# Designing a nanobody against a PIN domain-containing protein

A phenylalanine on a strand is the only aromatic residue the starting binder touches on this target, a PIN domain-containing protein from Pseudomonadota. Around it lie aliphatic side chains from helices and strands, and several lysines. A binder here has to satisfy both greasy and positively charged neighbours.

The binder is a nanobody, a single antibody domain that makes contact largely through three loops, CDR1 to CDR3. Residues in both chains are numbered sequentially along the sequences shown.

Target sequence: MKFNPSHAVVDADVARASGGSDHPISKSSREVLLGIKNCNIEVVFCPILLSEWKKHKSLFATQWLSSMVAKKKFRVIPSNAITTHEIEKAGLSEVDKGVALKDAHVVDIALSTGNFIASNDKTARSVFSNIANVSPLLQDLIWIVPSEDSEKLIAVFSEGGYTPKSWLIRAA

Starting nanobody: QVQLVESGGGLVQPGGRLRLSCAASGFTDSPSYMQWYRQSPGTERELVAAIIDDADIIDYGDSVKGRFTISRDNAKTTVYLEMNSLKPEDTATYYCSAVGRYGTYWGRGTQVTVSS

Folding the sequences together gives this model.
């Protein structure tokens, strides 16, 4: 599958982690944001996600978001109940259900716009991978973890090409 | 029940000023992203101005930059549009919009007419 998304959903933990330090997590989080900007990918929010960004975003993420708005590569859409419905059907433990419900709005807007998520939340990613095993709606999600895949992330954004299998929610 | 109610429209001469207000009620949480759009007969709605949070990020349509100012009150229940140096091309119905949790909401609009 070629990697050329038109839209991206970026979780608030990426915005928080993108601070100015040279720590690998901060650096990879900034690299994802810069890659989205430089590839002219539209960033998509729902009201809940935008509120989470307000609470957590670094100065870098604030300046980045301002530039995306100025470039007209910024959109806010409502979420829906599709992901919550899929979570309830998946037969999860109450703990895993709680983990998934916390980020259901992120998945909703990704499903609406092109299936591309960036988030450092590996626990949530693992739970949604399990849901994707029983939910066809989620099987095509692409979920990158900036803190783990910085070299692949840079190469794919710079050169294009195929989506790494490790980015597919099903393969996790 | 979610409502957005615009007020402050009217007839004004070129070069004049108006202040529009949009009162938001019925939201569970105050919307972070609020917008003003306008529409003249026979055209599509166009973005005039947008505000995120407490004016952390503001955007304007190119034709209104430097003349219009968007703001909101401290309680985040009212969004304003200060319109200065008004031109006949600004004649339109002005709509307030907010994206809520379960849908995009629009007010009924307020008419602004700029004419000699």
């Amino acid at each position: 599958m070629k990697f050329n998304p038109s839209h991206a959903v970026v979780d608030a933990d990426v915005a928080r982690a993108s601070g100015g330090s040279d720590h690998p997590i901060s650096k990879s989080s900034r690299e994802v944001l810069l890659g989205i900007k430089n590839c002219n990918i539209e960033v998509v929010f729902c009201p809940i996600l935008l509120s989470e960004w307000k609470k957590h975003k670094s100065l870098f993420a604030t300046q980045w978001l301002s530039s995306m708005v100025a470039k007209k590569k910024f959109r806010v859409i409502p979420s829906n109940a599709i992901t919550t419905h899929e979570i309830e059907k998946a037969g999860l433990s109450e703990v895993d259900k709680g983990v998934a419900l916390k980020d259901a709005h992120v998945v909703d807007i990704a499903l609406s716009t092109g299936n591309f998520i960036a988030s450092n939340d590996k626990t949530a990613r693992s739970v949604f991978s399990n849901i994707a095993n029983v939910s066809p709606l989620l099987q095509d999600l692409i979920w990158i973890v900036p803190s783990e895949d910085s070299e692949k992330l840079i190469a794919v954004f710079s050169e294009g090409g195929y989506t790494p299998k490790s980015w597919l929610i099903r393969a996790a | 029940q979610v409502q957005l109610v615009e007020s402050g429209g009217g007839l004004v001469q070129p070069g004049g000023r108006l202040r529009l207000s949009c009162a938001a009620s019925g939201f569970t949480d105050s919307p972070s992203y609020m917008q003003w759009y306008r529409q003249s007969p026979g055209t599509e709605r166009e973005l005039v101005a947008a505000i995120i949070d407490d004016a952390d990020i503001i955007d304007y349509g190119d034709s209104v930059k430097g003349r219009f100012t968007i703001s909101r009150d401290n309680a985040k229940t009212t969004v304003y549009l200060e319109m200065n140096s008004l031109k006949p091309e600004d004649t339109a119905t002005y709509y307030c919009s907010a994206v809520g949790r379960y849908g995009t909401y629009w007010g009924r609009g307020t008419q602004v007419t700029v004419s000699s």

Every structure and every outcome below was computed, and none has been tested by experiment.

The phenylalanine is the target's Phe74. In the starting model, the binder's Tyr33 (CDR1) and Ile52 (CDR2) rested against it. Ile57 (CDR2) met the helix residues Leu65, Ser66 and Val69, while Asp59 (CDR2) formed a salt bridge with Lys72. From CDR3, Val99 lay among Pro47, Val76, Ile77 and Pro78, and Arg101 reached Ile48 and Ser79. Each candidate below changed one residue of the parent sequence, the best design up to that point.

## Ser32 to Arg

The first candidate replaced Ser32 in CDR1 with Arg, and this is predicted to impair binding severely. The parent sequence stayed as it was. Ser32 had been a small side chain against the target's Leu50. With Arg, the model gave no placement reliable enough to read contacts from. A likely reason is that a long, charged side chain was a poor substitute for a small one beside a leucine.

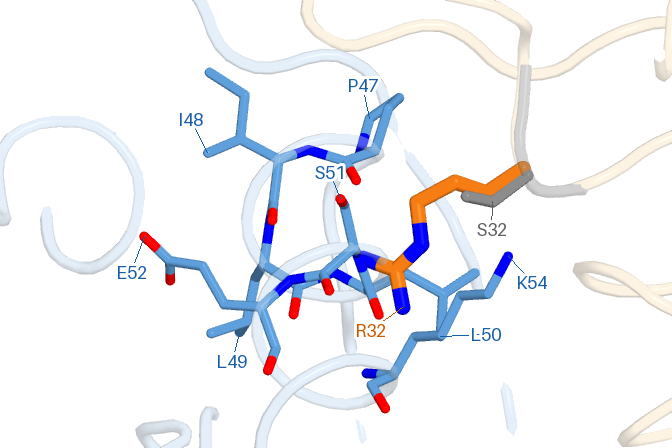
Ser32 to Arg, with the old side chain gray, the new one orange and target residues including Pro47, Leu50 and Lys54 blue; the variant is laid onto the earlier design's pose. Throughout, dashed lines are the polar contacts of just the one model drawn; the text follows the consensus of the predictions, so the two can differ.

## Ile57 to Leu

In CDR2, Ile57 became Leu, and predicted affinity was essentially unchanged. The replacement was not kept. Ile57 had touched Leu65, Ser66 and Val69 on a target helix; Leu57 kept the first two and lost Val69. Elsewhere, the binder's Asp53 and Asp56 gained salt bridges with Lys54. The similar result plausibly reflects the exchange of one aliphatic side chain for another of the same size.

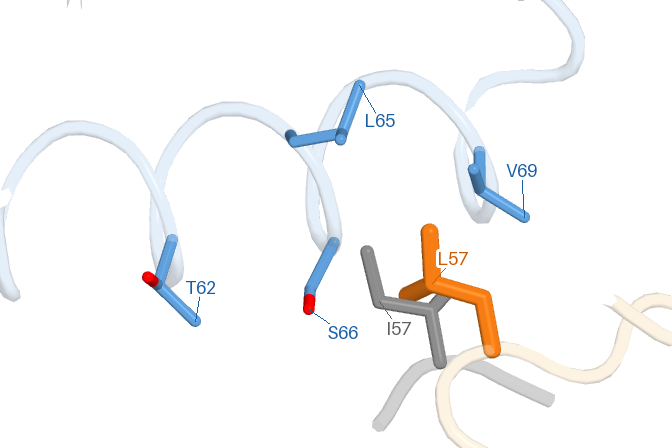
Ile57 to Leu, shown with the target's Thr62, Leu65, Ser66 and Val69.

## Ile52 to Lys

This candidate put Lys in place of Ile52 in CDR2 and was far inferior by the score, so the parent sequence was retained. Ile52 had rested against Phe74. The Lys52 model offered no trustworthy arrangement at the interface, so its new contacts cannot be described. Placing a positive charge where a hydrophobic side chain had met an aromatic ring probably explains the drop.

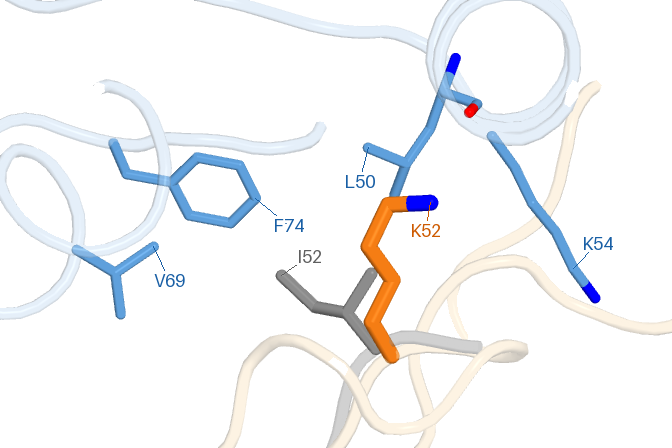
Ile52 to Lys, laid onto the earlier design's pose, near the target's Leu50, Lys54, Val69 and Phe74.

## Tyr102 to Asn

Tyr102 in CDR3 was exchanged for Asn, and the complex is predicted to be neither stabilized nor destabilized to any clear degree. The change was set aside. Tyr102 had only grazed Pro78 and Ser79 in a target loop, and Asn102 made a similarly slight contact with Pro78 alone. With so little contact at stake, a small effect is unsurprising.

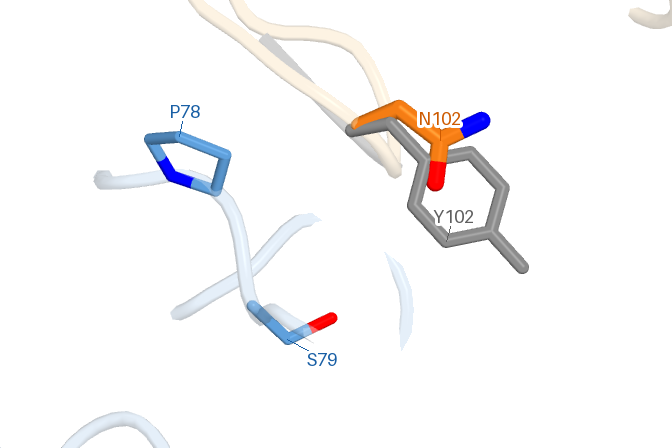
Tyr102 to Asn, beside the target's Pro78 and Ser79.

## Val99 to Tyr

Here Val99 in CDR3 gave way to Tyr, and predicted affinity decreased sharply. Val99 therefore remained. It had been in contact with Pro47, Val76, Ile77 and Pro78, a wholly hydrophobic set. No dependable binding arrangement emerged for Tyr99. The larger side chain, with its polar hydroxyl, may have been too bulky for a place that suited compact Val.

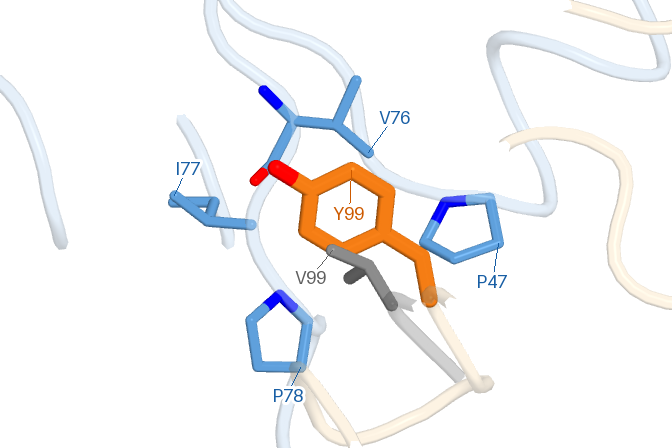
Val99 to Tyr, laid onto the earlier design's pose, with the target's Pro47, Val76, Ile77 and Pro78.

## Asp54 to Ile

Replacing Asp54 in CDR2 with Ile is predicted to improve binding by a large margin, and Ile54 entered the parent sequence. Asp54 had made only marginal contact with the target's Lys54. Ile54 lay against both Lys54 and Lys57, while the neighbouring Asp53 gained a salt bridge with Lys54. The gain may come from the hydrophobic side chain covering the carbon-rich stretches of the lysines, with Asp53 still there to answer charge.

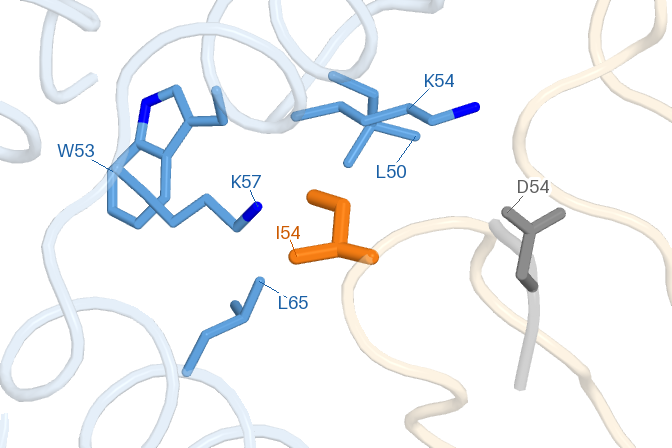
Asp54 to Ile, with the old binder laid onto the new pose, near the target's Leu50, Trp53, Lys54, Lys57 and Leu65.

## Ile54 to Trp

The same position was then changed from Ile to Trp, which by the score was neither superior nor inferior to any meaningful extent. Ile54 stayed. Trp54 touched more of the target, adding Leu50, Trp53 and Leu65 to Lys54 and Lys57. Asp59 also gained contact with Lys72, but Asp53 no longer rested against Lys54. The wider aromatic surface may have been offset by that loss, though the contacts alone do not settle it.

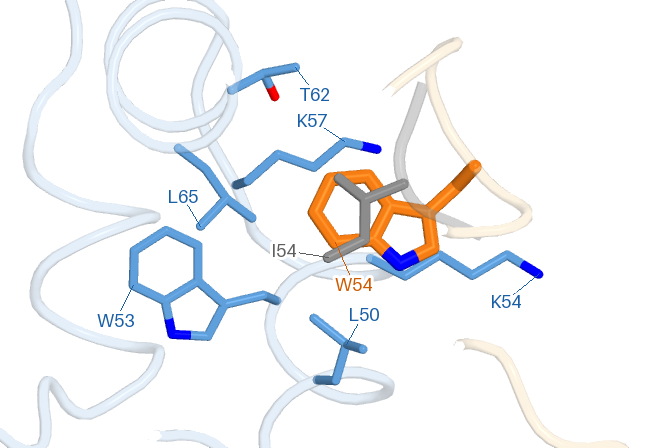
Ile54 to Trp, with target residues including Leu50, Trp53, Lys54, Lys57 and Leu65.

## Thr104 to Val

Thr104, near the end of CDR3, became Val in this candidate, with no clear change in predicted affinity. It was not carried forward. Thr104 had scarcely met the target's Pro78, whereas Val104 made fuller contact with it. One more hydrophobic contact with a single proline was apparently too little to matter.

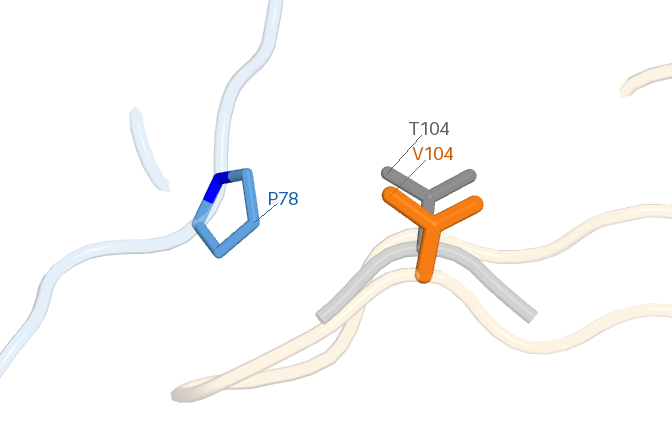
Thr104 to Val, beside the target's Pro78.

## Tyr102 to Trp

For this candidate Tyr102 was replaced by Trp, and the predicted stability of the complex stayed about level. The parent sequence kept Tyr. In the current model Tyr102 rested against Ser79 and Asn80, and Trp102 met the same two loop residues. Trading one large aromatic side chain for another left the contacts alike, which fits the flat result.

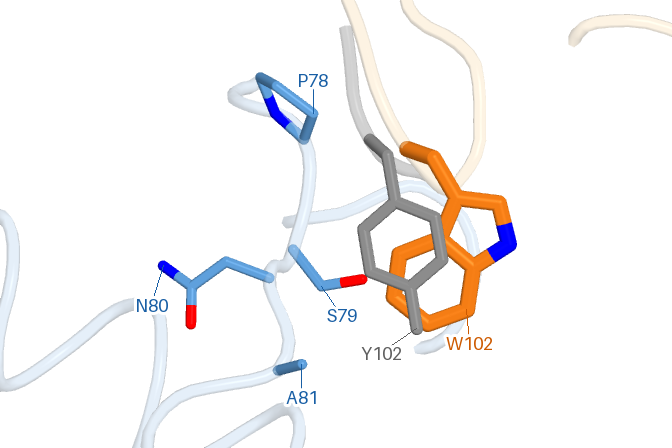
Tyr102 to Trp, with the target's Pro78, Ser79, Asn80 and Ala81.

## Val99 to Tyr, with Ile54 in place

Val99 to Tyr was tried again, now in the parent sequence carrying Ile54, and is once more predicted to destabilize the complex strongly. Val99 was retained. It still touched Pro47, Val76, Ile77 and Pro78, and Tyr99 again left no interface that could be read with confidence. The improved CDR2 did not rescue the change, in keeping with a limit on side-chain size at this position.

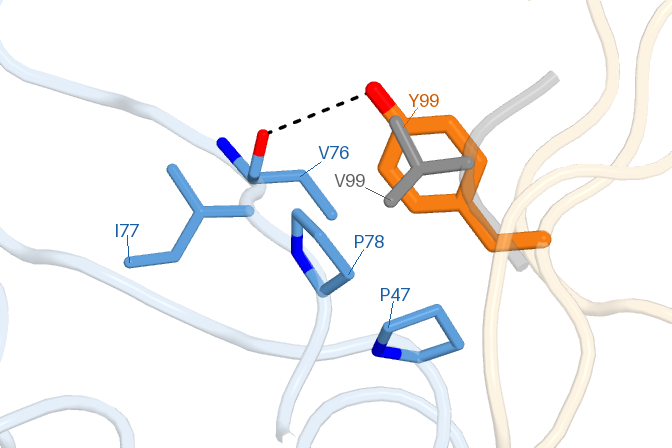
Val99 to Tyr in the Ile54 background, with the target's Pro47, Val76, Ile77 and Pro78.

## Tyr33 to Pro

Changing Tyr33 in CDR1 to Pro was inferior by the score, a plain loss, and the replacement was dropped. Tyr33 had lain against Phe74 and Val76 on the target's strands. Pro33 kept Val76 but lost Phe74. The missing contact between two aromatic side chains is a reasonable explanation for the decline.

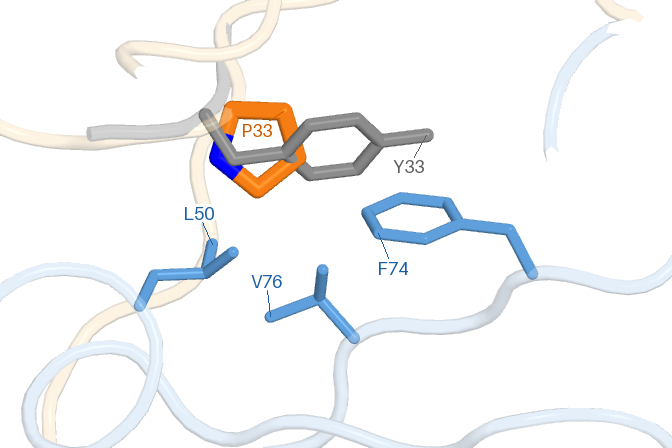
Tyr33 to Pro, near the target's Leu50, Phe74 and Val76.

## Arg101 to Glu

Glu took the place of Arg101 in CDR3, and this is predicted to impair binding clearly. Arg101 stayed. It had touched Ile48 and made two hydrogen bonds to Ser79 through its own backbone, one of them to the target's backbone. Glu101 preserved that backbone-to-backbone bond but lost the other and the contact with Ile48. The shorter side chain, with its reversed charge, probably could not replace what Arg had provided.

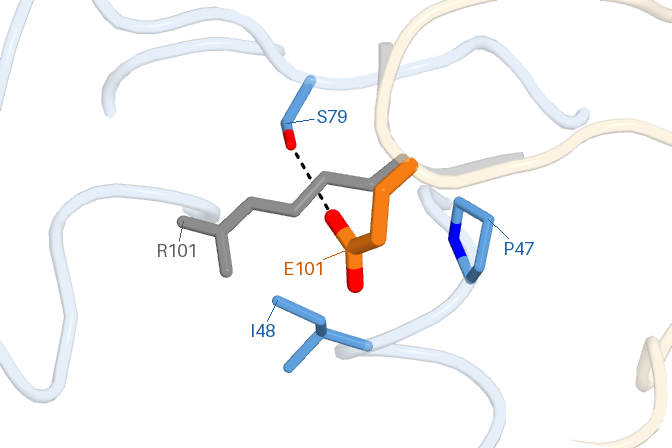
Arg101 to Glu, with the target's Pro47, Ile48 and Ser79.

## Ser32 to Asn

Ser32 was revisited, this time with Asn, and predicted affinity increased plainly. Asn32 joined Ile54 in the parent sequence. Ser32 had touched only Leu50. Asn32 kept that contact, lay against Pro47 as well, and formed hydrogen bonds with the backbone of Pro47 and with Ser51. A modest, uncharged polar side chain seems able to use the hydrogen-bonding groups here.

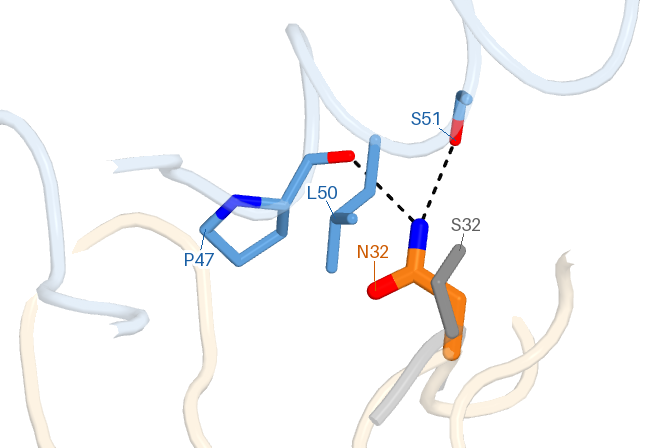
Ser32 to Asn, with the target's Pro47, Leu50 and Ser51.

## Gly103 to Arg

In CDR3, Gly103 was replaced by Arg, which is predicted to stabilize the complex by a clear amount. Arg103 was carried forward. Gly103 had made only a trace of contact with the target's Pro78, and the same was true of Arg103. The contacts therefore do not explain the improvement.

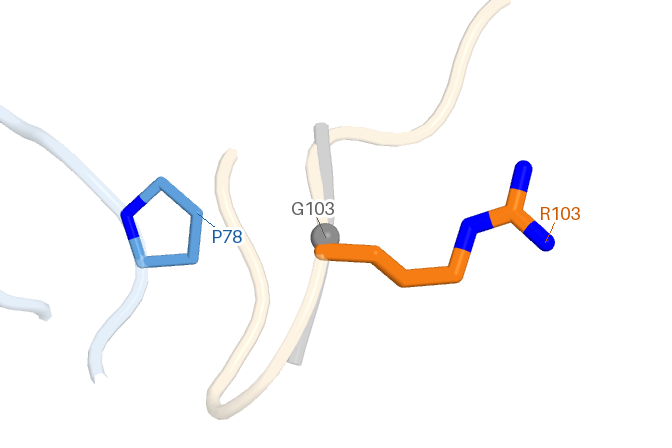
Gly103 to Arg, beside the target's Pro78.

## Ile57 to Met

Ile57 was changed to Met, and the candidate was about equal to the parent sequence by the score. Ile57 was kept. It had touched Leu65, Ser66 and Val69; Met57 held on to Leu65 and Ser66, lost Val69 and picked up Thr62. As with Leu, another hydrophobic side chain appears to serve about as well.

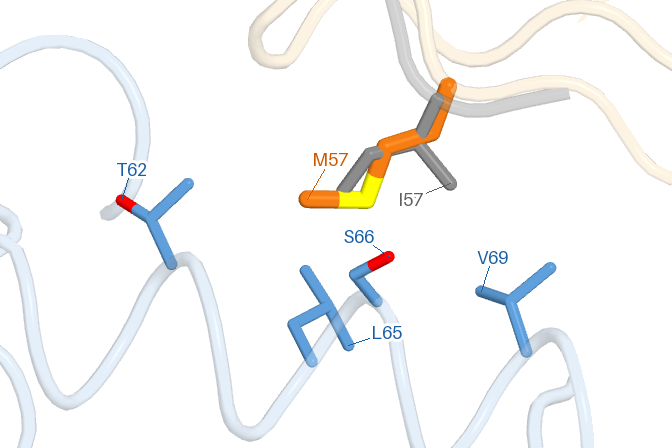
Ile57 to Met, with the target's Thr62, Leu65, Ser66 and Val69.

## The final design

The best design carried three replacements: Ser32 to Asn, Asp54 to Ile and Gly103 to Arg. Together they are predicted to improve binding greatly over the starting nanobody.

Final nanobody: QVQLVESGGGLVQPGGRLRLSCAASGFTDSPNYMQWYRQSPGTERELVAAIIDIADIIDYGDSVKGRFTISRDNAKTTVYLEMNSLKPEDTATYYCSAVGRYRTYWGRGTQVTVSS

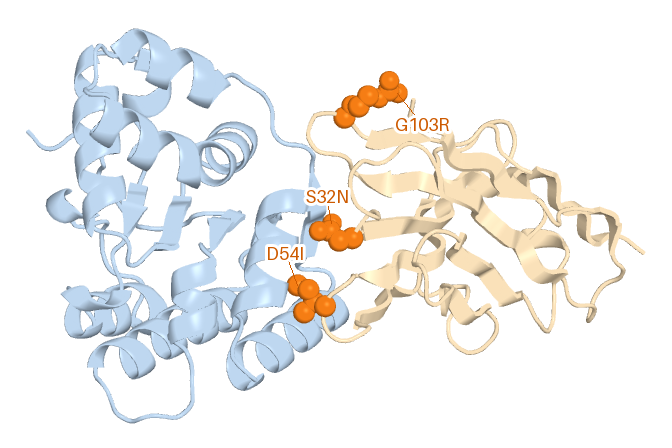
The whole final complex, with the target pale blue, the binder pale orange and the side chains that differ from the start shown as orange spheres.

## What this target wants from a binder

The predictions favor hydrophobic side chains at the centre of the interface. Near Phe74, they favor keeping Tyr33 over Pro and Ile52 over Lys. Val99 belongs among Pro47, Val76, Ile77 and Pro78, where Tyr fared badly in two backgrounds. Position 57 needs a hydrophobic residue facing Leu65 and Ser66, but Ile, Leu and Met look interchangeable.

Lysines do not always call for an acid. At position 54, Ile was much better than Asp beside Lys54 and Lys57, and Trp did about as well as Ile. Acids still have a place nearby: in the final model, Asp53 pairs with Lys54 and Asp59 with Lys72, although neither was tested by replacement.

At position 32, the predictions favor Asn, which can hydrogen-bond to Pro47 and Ser51, and warn against Arg. Arg101 is preferred to Glu next to Ile48 and Ser79. Positions 102 and 104 tolerated what was tried. Arg103 is favored too, but for reasons the contacts do not show, so it is a weaker guide to other designs.

The main things to avoid are a charge facing Phe74, a bulky side chain at position 99, and the assumption that more contact always means tighter predicted binding.